# Mutating an antibody Fv against a PaaI family thioesterase

The surface this antibody covered was mostly loops, with a little strand and helix at the edge, on a PaaI family thioesterase from Eubacteriales. It offered a mix of acidic, amide and hydrophobic side chains. All structures and outcomes here were computed, with each effect judged by comparing predicted interfaces, and nothing was measured.

Target: MVDLNLLEAGNVWKFIGMEIVRNSEGRPGVQVINTNNLRQVYGAMHGGIISMAVDAAGAVVVNEHVGRDFAVSTVELKVNYLLPVIDSDIVVYAKIVKKGKRLMVTTVEVLDNMANIVAVGIVTYIVKPIDNSSK

Starting antibody: VH: EVQLVESGGGLIQPGGSLRLSCAASGLPLSDYYISWVRQAPGKGLEWVSVIGQEGKTAYADSVKGRFTISRDNSKNTLYLQMNSLRAEDTAVYYCARENYAGRSWGQGTLVTVSS VL: DIQMTQSPSSLSASVGDRVTITCQASQDIKVRLNWYQQKPGKAPKLLIYDATSLQTGVPSRFSGSGSGTDFTFTISSLQPEDIATYYCQQHLRIPETFGQGTRLEIK

Numbering runs sequentially along each chain. Each mutant was made from the best design so far and compared with it.

## Arginine in place of light Leu92

Arginine in place of light Leu92 was predicted to be highly detrimental to binding, and was dropped. The leucine in CDR-L3 had only grazed the target's Gln31, Ile33, Asp89 and Asn113, whereas arginine hydrogen-bonded to Gln31. A long, charged side chain may have been hard to accommodate here, but the contacts did not explain so large a loss.

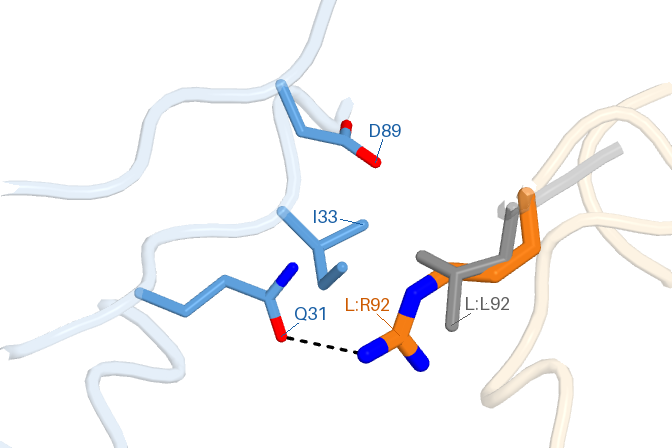
Arginine in place of light Leu92 near the target's Gln31, Ile33 and Asp89, with the old side chain gray, the new one orange and target residues blue. Dashes in these pictures mark polar contacts in a single prediction; the description keeps to bonds found in a majority of the models.

## Tyrosine in place of light Glu96

With tyrosine in place of light Glu96, the modelled hold on the target was tighter, and this became the best design so far. The CDR-L3 glutamate had made no stable contact. Tyrosine hydrogen-bonded to the target's Asn113, and heavy Tyr33 gained packing against the target's Ser88. Reach may have helped, as may removing a negative charge that faced a fairly acidic surface.

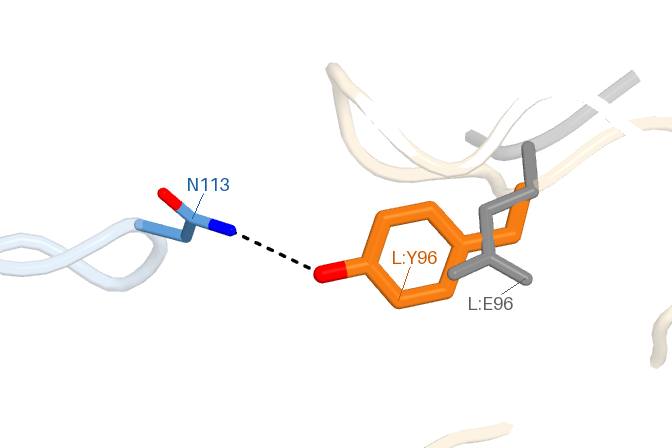
Tyrosine in place of light Glu96, with the target's Asn113.

## Leucine in place of light Lys30

The mutant with leucine in place of light Lys30 was predicted to bind more loosely, so lysine stayed. Both residues packed against the target's Ile33 from CDR-L1, but only lysine formed a salt bridge with the target's Glu19. Losing that charge pair was the likely cost.

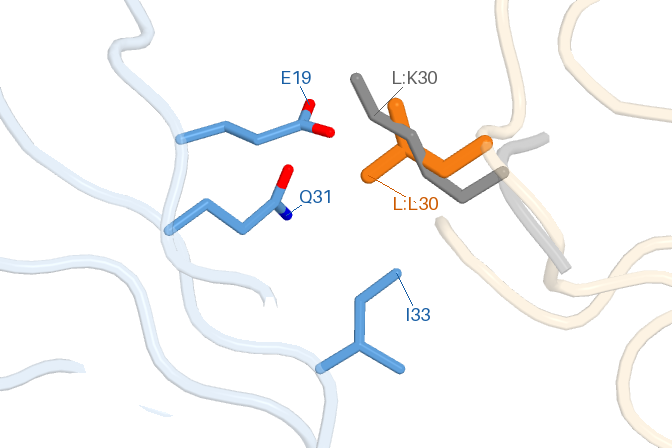
Leucine in place of light Lys30, with the target's Glu19, Gln31 and Ile33.

## Leucine in place of light His91

Leucine in place of light His91 gave a better predicted binder, and was carried forward. The CDR-L3 histidine had no lasting contact, and leucine merely brushed the target's Asn113. That hardly accounted for the gain, though a nonpolar residue may have seated the loop better.

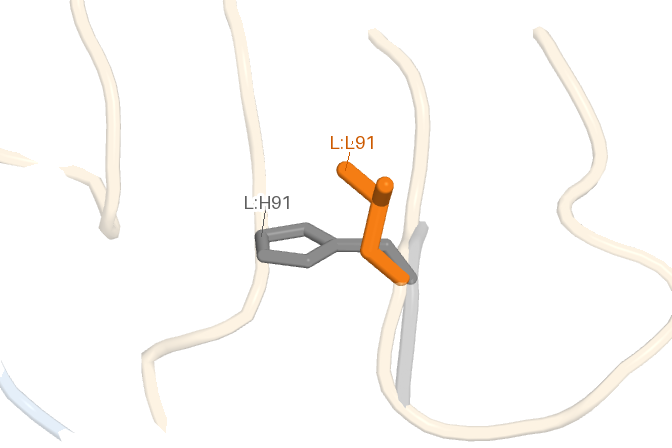
Leucine in place of light His91, with no target residue near enough to draw.

## Tyrosine in place of heavy Lys56

The computed effect of tyrosine in place of heavy Lys56 was strongly negative, and the mutation was discarded. From CDR-H2, lysine had packed against the target's Met114 and Asn116, hydrogen-bonding to the Met114 backbone and to Asn116. The mutant could not be placed reliably on the target. Presumably a rigid ring could not stand in for a flexible chain ending in a hydrogen-bond donor.

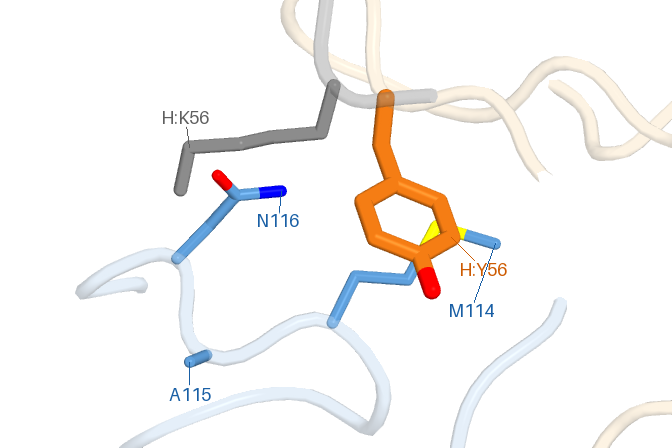
Tyrosine in place of heavy Lys56, with the target's Met114, Ala115 and Asn116.

## Serine in place of heavy Gly102

Putting serine in place of heavy Gly102 did not appreciably alter predicted affinity, so glycine stayed. Neither residue made steady contact from this CDR-H3 position. A hydrogen bond appeared between light Tyr49 and the target's Asn36, without evident benefit.

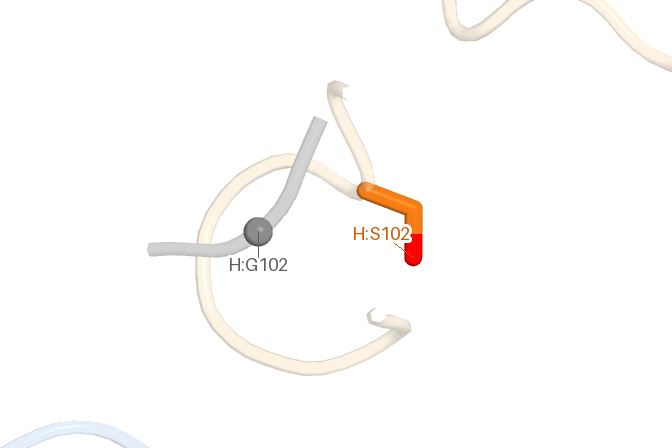
Serine in place of heavy Gly102, with no target residue within drawing range.

## Asparagine in place of heavy Arg97, histidines in place of light Leu92 and Tyr96

Asparagine in place of heavy Arg97, with histidines in place of light Leu92 and Tyr96, was predicted to be detrimental to binding, and none was kept. At the base of CDR-H3, arginine had packed against the target's Asp87 and formed a salt bridge with it, while asparagine offered only a hydrogen bond. Light His92 grazed just the target's Gln31 and Ile33. The target's Asn113 lost both its hydrogen bond to light position 96 and its packing with heavy Tyr33. The weaker pairing with Asp87 was a plausible cause, but no single mutation could be blamed.

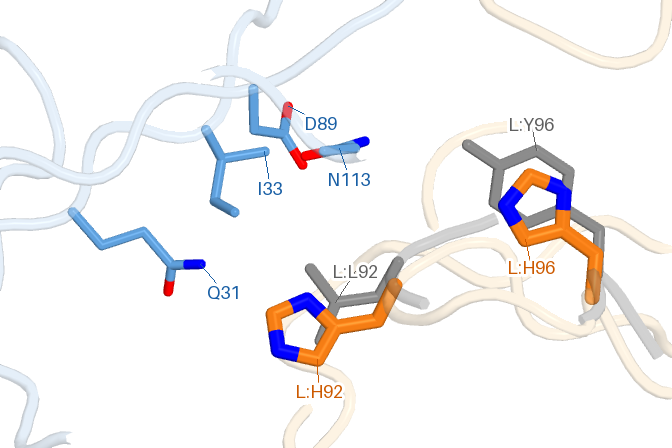
Histidines in place of light Leu92 and Tyr96, with the target's Gln31, Ile33, Asp89 and Asn113.

## Phenylalanine in place of heavy Tyr100

With phenylalanine in place of heavy Tyr100, the modelled hold was neither tighter nor looser, and tyrosine was retained. This CDR-H3 tyrosine had packed against the target's Asn34 and Arg39 and hydrogen-bonded to the Asn34 backbone. Phenylalanine kept only the Arg39 packing, suggesting that the hydroxyl and the Asn34 contacts contributed little.

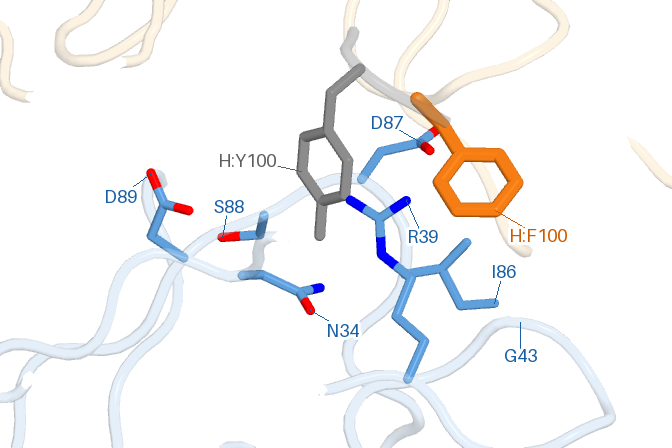
Phenylalanine in place of heavy Tyr100, with target residues including Asn34 and Arg39.

## Alanine in place of heavy Asn99, arginine in place of heavy Ala101, phenylalanine in place of light Ile94

The mutant with alanine in place of heavy Asn99, arginine in place of heavy Ala101 and phenylalanine in place of light Ile94 was predicted to bind more tightly, and all three were carried forward.

In CDR-H3, Ala99 still packed against the target's Asp87 but gave up asparagine's hydrogen bond to its backbone, and position 101 made no stable contact before or after. In CDR-L3, isoleucine had packed against the target's Met114, while the larger phenylalanine covered Asn113 too. Heavy Tyr33 traded a hydrogen bond with the target's Asp112 for one with Ser88, and light Tyr96 lost its bond to Asn113. Aromatic rings often pack well against methionine, but these mutations were never separated, so the credit belonged to the set.

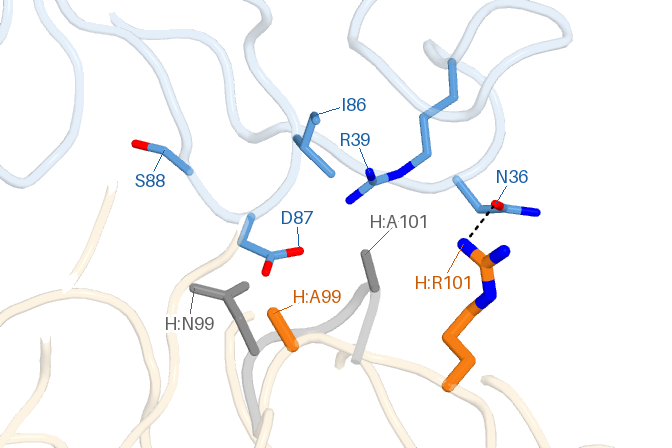
Alanine in place of heavy Asn99 and arginine in place of heavy Ala101, with the target's Asn36, Arg39, Ile86, Asp87 and Ser88.

## Lysine in place of heavy Ala58

Lysine in place of heavy Ala58 gave a predicted binder on par with the best design so far, and was not adopted. Neither side chain consistently reached the target from this part of CDR-H2.

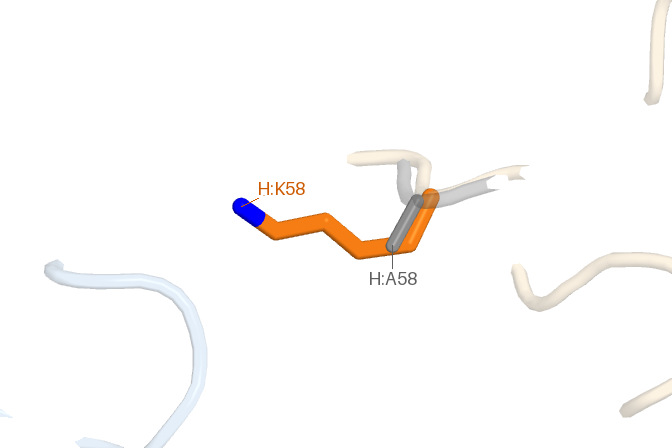
Lysine in place of heavy Ala58, with no target residue close enough to show.

## Valine in place of light Ile29

The computed effect of valine in place of light Ile29 was neutral, so isoleucine stayed. Neither CDR-L1 residue engaged the target steadily. Light Tyr96 regained its hydrogen bond to the target's Asn113, which suggested that this bond alone was worth little.

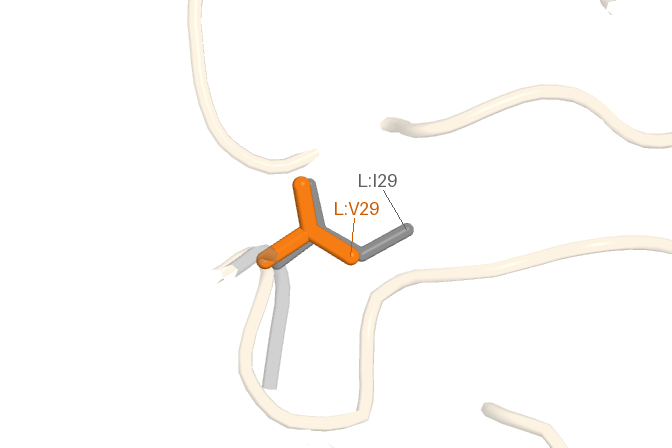
Valine in place of light Ile29, with no target residue near enough to draw.

## Aspartate in place of light Ser53

Introducing aspartate in place of light Ser53 left predicted affinity about the same, and it was not kept. This CDR-L2 position had no stable contact either way, so the added charge was probably too remote to matter.

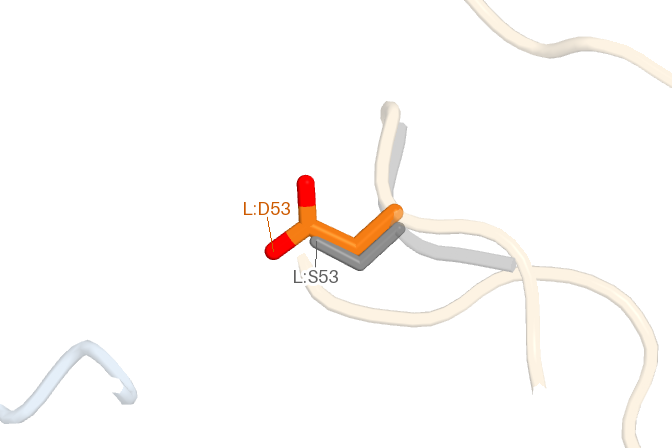
Aspartate in place of light Ser53, with no target residue within drawing range.

## Threonine in place of heavy Pro28, lysine in place of heavy Ala58, valine in place of light Ile29

Threonine in place of heavy Pro28, lysine in place of heavy Ala58 and valine in place of light Ile29 were together predicted to be neutral for binding, and were set aside. Heavy position 28 and light position 29 still made no steady contact. This time heavy Lys58 packed against the target's Met114, while heavy Gln53 lost its backbone hydrogen bond to the target's Asn116. These shifts may have cancelled, or both may have been minor.

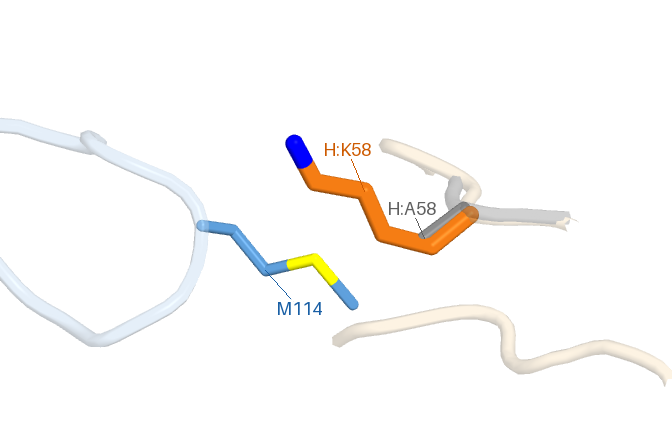
Lysine in place of heavy Ala58, with the target's Met114.

## Arginine in place of heavy Tyr33, aspartate in place of heavy Lys56, tyrosine in place of heavy Arg97

With arginine in place of heavy Tyr33, aspartate in place of heavy Lys56 and tyrosine in place of heavy Arg97, the modelled hold was much looser, and all were rejected. From CDR-H1, Tyr33 had packed against the target's Asp87, Ser88, Asn113 and Met114, hydrogen-bonding to Ser88 and, through backbone, to Asp87. Lys56 had engaged the target's Met114 and Asn116, and Arg97 had paired with Asp87. The mutant had no trustworthy bound position. Replacing three central residues probably removed too much, though their shares were unknown.

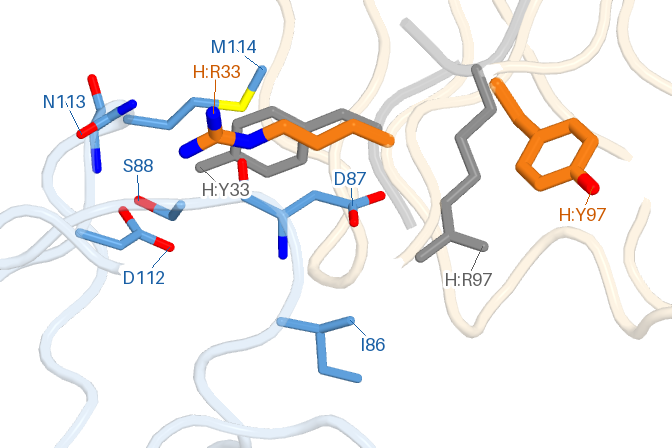
Arginine in place of heavy Tyr33 and tyrosine in place of heavy Arg97, laid onto the earlier design's pose, with target residues including Asp87, Ser88, Asn113 and Met114.

## Threonine in place of heavy Pro28

The mutant with only threonine in place of heavy Pro28 was predicted to bind about as tightly, and proline stayed. Neither residue made lasting contact, and CDR-H1 apparently did not need proline's rigidity.

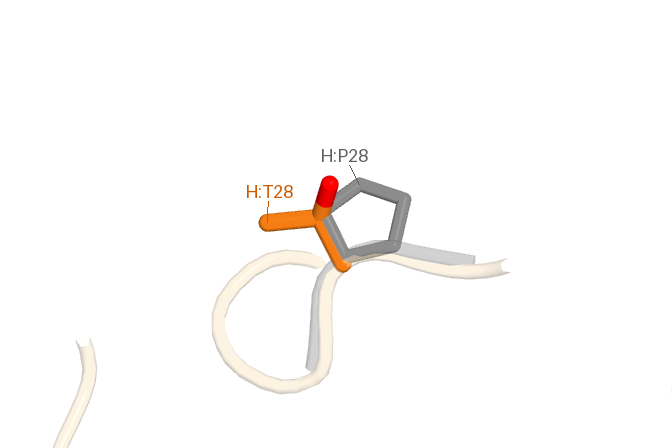
Threonine in place of heavy Pro28, with no target residue close enough to show.

## Glutamine in place of light Asp50

Glutamine in place of light Asp50 gave a poorer predicted binder, and was dropped. The CDR-L2 aspartate had just skimmed the target's Thr35 and Asn36. Glutamine packed against Thr35 and hydrogen-bonded to the backbone of the target's Asn34 and Asn36, but light Arg32 lost its own bond to the Asn34 backbone. Glutamine may have displaced that arginine, or the aspartate's charge may have helped position it.

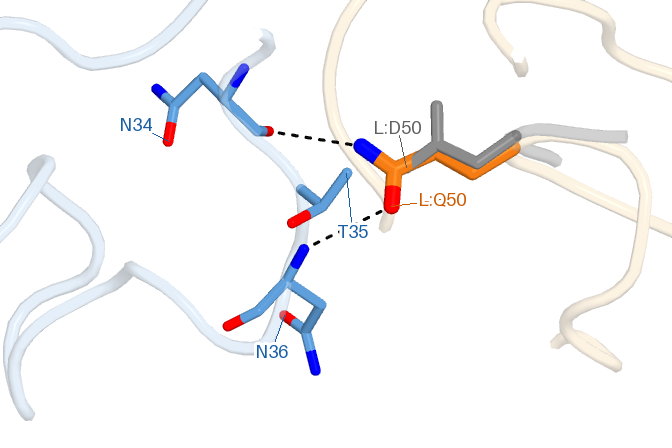
Glutamine in place of light Asp50, with the target's Asn34, Thr35 and Asn36.

## The overall best design

The best design carried five mutations: Ala99 and Arg101 in the heavy chain, and Leu91, Phe94 and Tyr96 in the light. It was predicted to bind far better than the start, with a confidently modelled interface.

Final antibody: VH: EVQLVESGGGLIQPGGSLRLSCAASGLPLSDYYISWVRQAPGKGLEWVSVIGQEGKTAYADSVKGRFTISRDNSKNTLYLQMNSLRAEDTAVYYCAREAYRGRSWGQGTLVTVSS VL: DIQMTQSPSSLSASVGDRVTITCQASQDIKVRLNWYQQKPGKAPKLLIYDATSLQTGVPSRFSGSGSGTDFTFTISSLQPEDIATYYCQQLLRFPYTFGQGTRLEIK

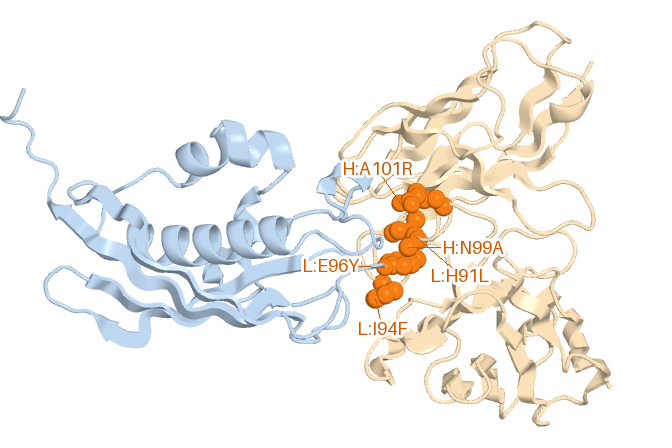
The whole final complex, with the target pale blue, the antibody pale orange and side chains that differ from the start as orange spheres.

## What this target wants from a binder

The predictions favored a binder spanning two target loops, Leu83 to Asp89 and Asp112 to Asn116. Aromatic heavy Tyr33 bridged them, with heavy Tyr32 against the target's Ile86 and Asp87, and heavy Val50 and light Phe94 against its Met114. Basic side chains supplied the anchors: heavy Arg97 at the target's Asp87, light Lys30 at Glu19, light Arg32 at Asp89, and heavy Lys56 at Met114 and Asn116.

In CDR-L3, the predictions favored uncharged, largely hydrophobic residues, with leucine at 91 and 92 and tyrosine at 96. Light Phe94 and heavy Ala99 and Arg101 were supported only as a group. Peripheral positions such as heavy 28, 58 and 102 and light 29 and 53 tolerated the mutations tried but offered no gain.

The predictions argued against replacing the basic anchors that were tested, putting arginine at light 92, or swapping light Asp50 for glutamine. The last two both added hydrogen bonds to the target and still lowered predicted affinity.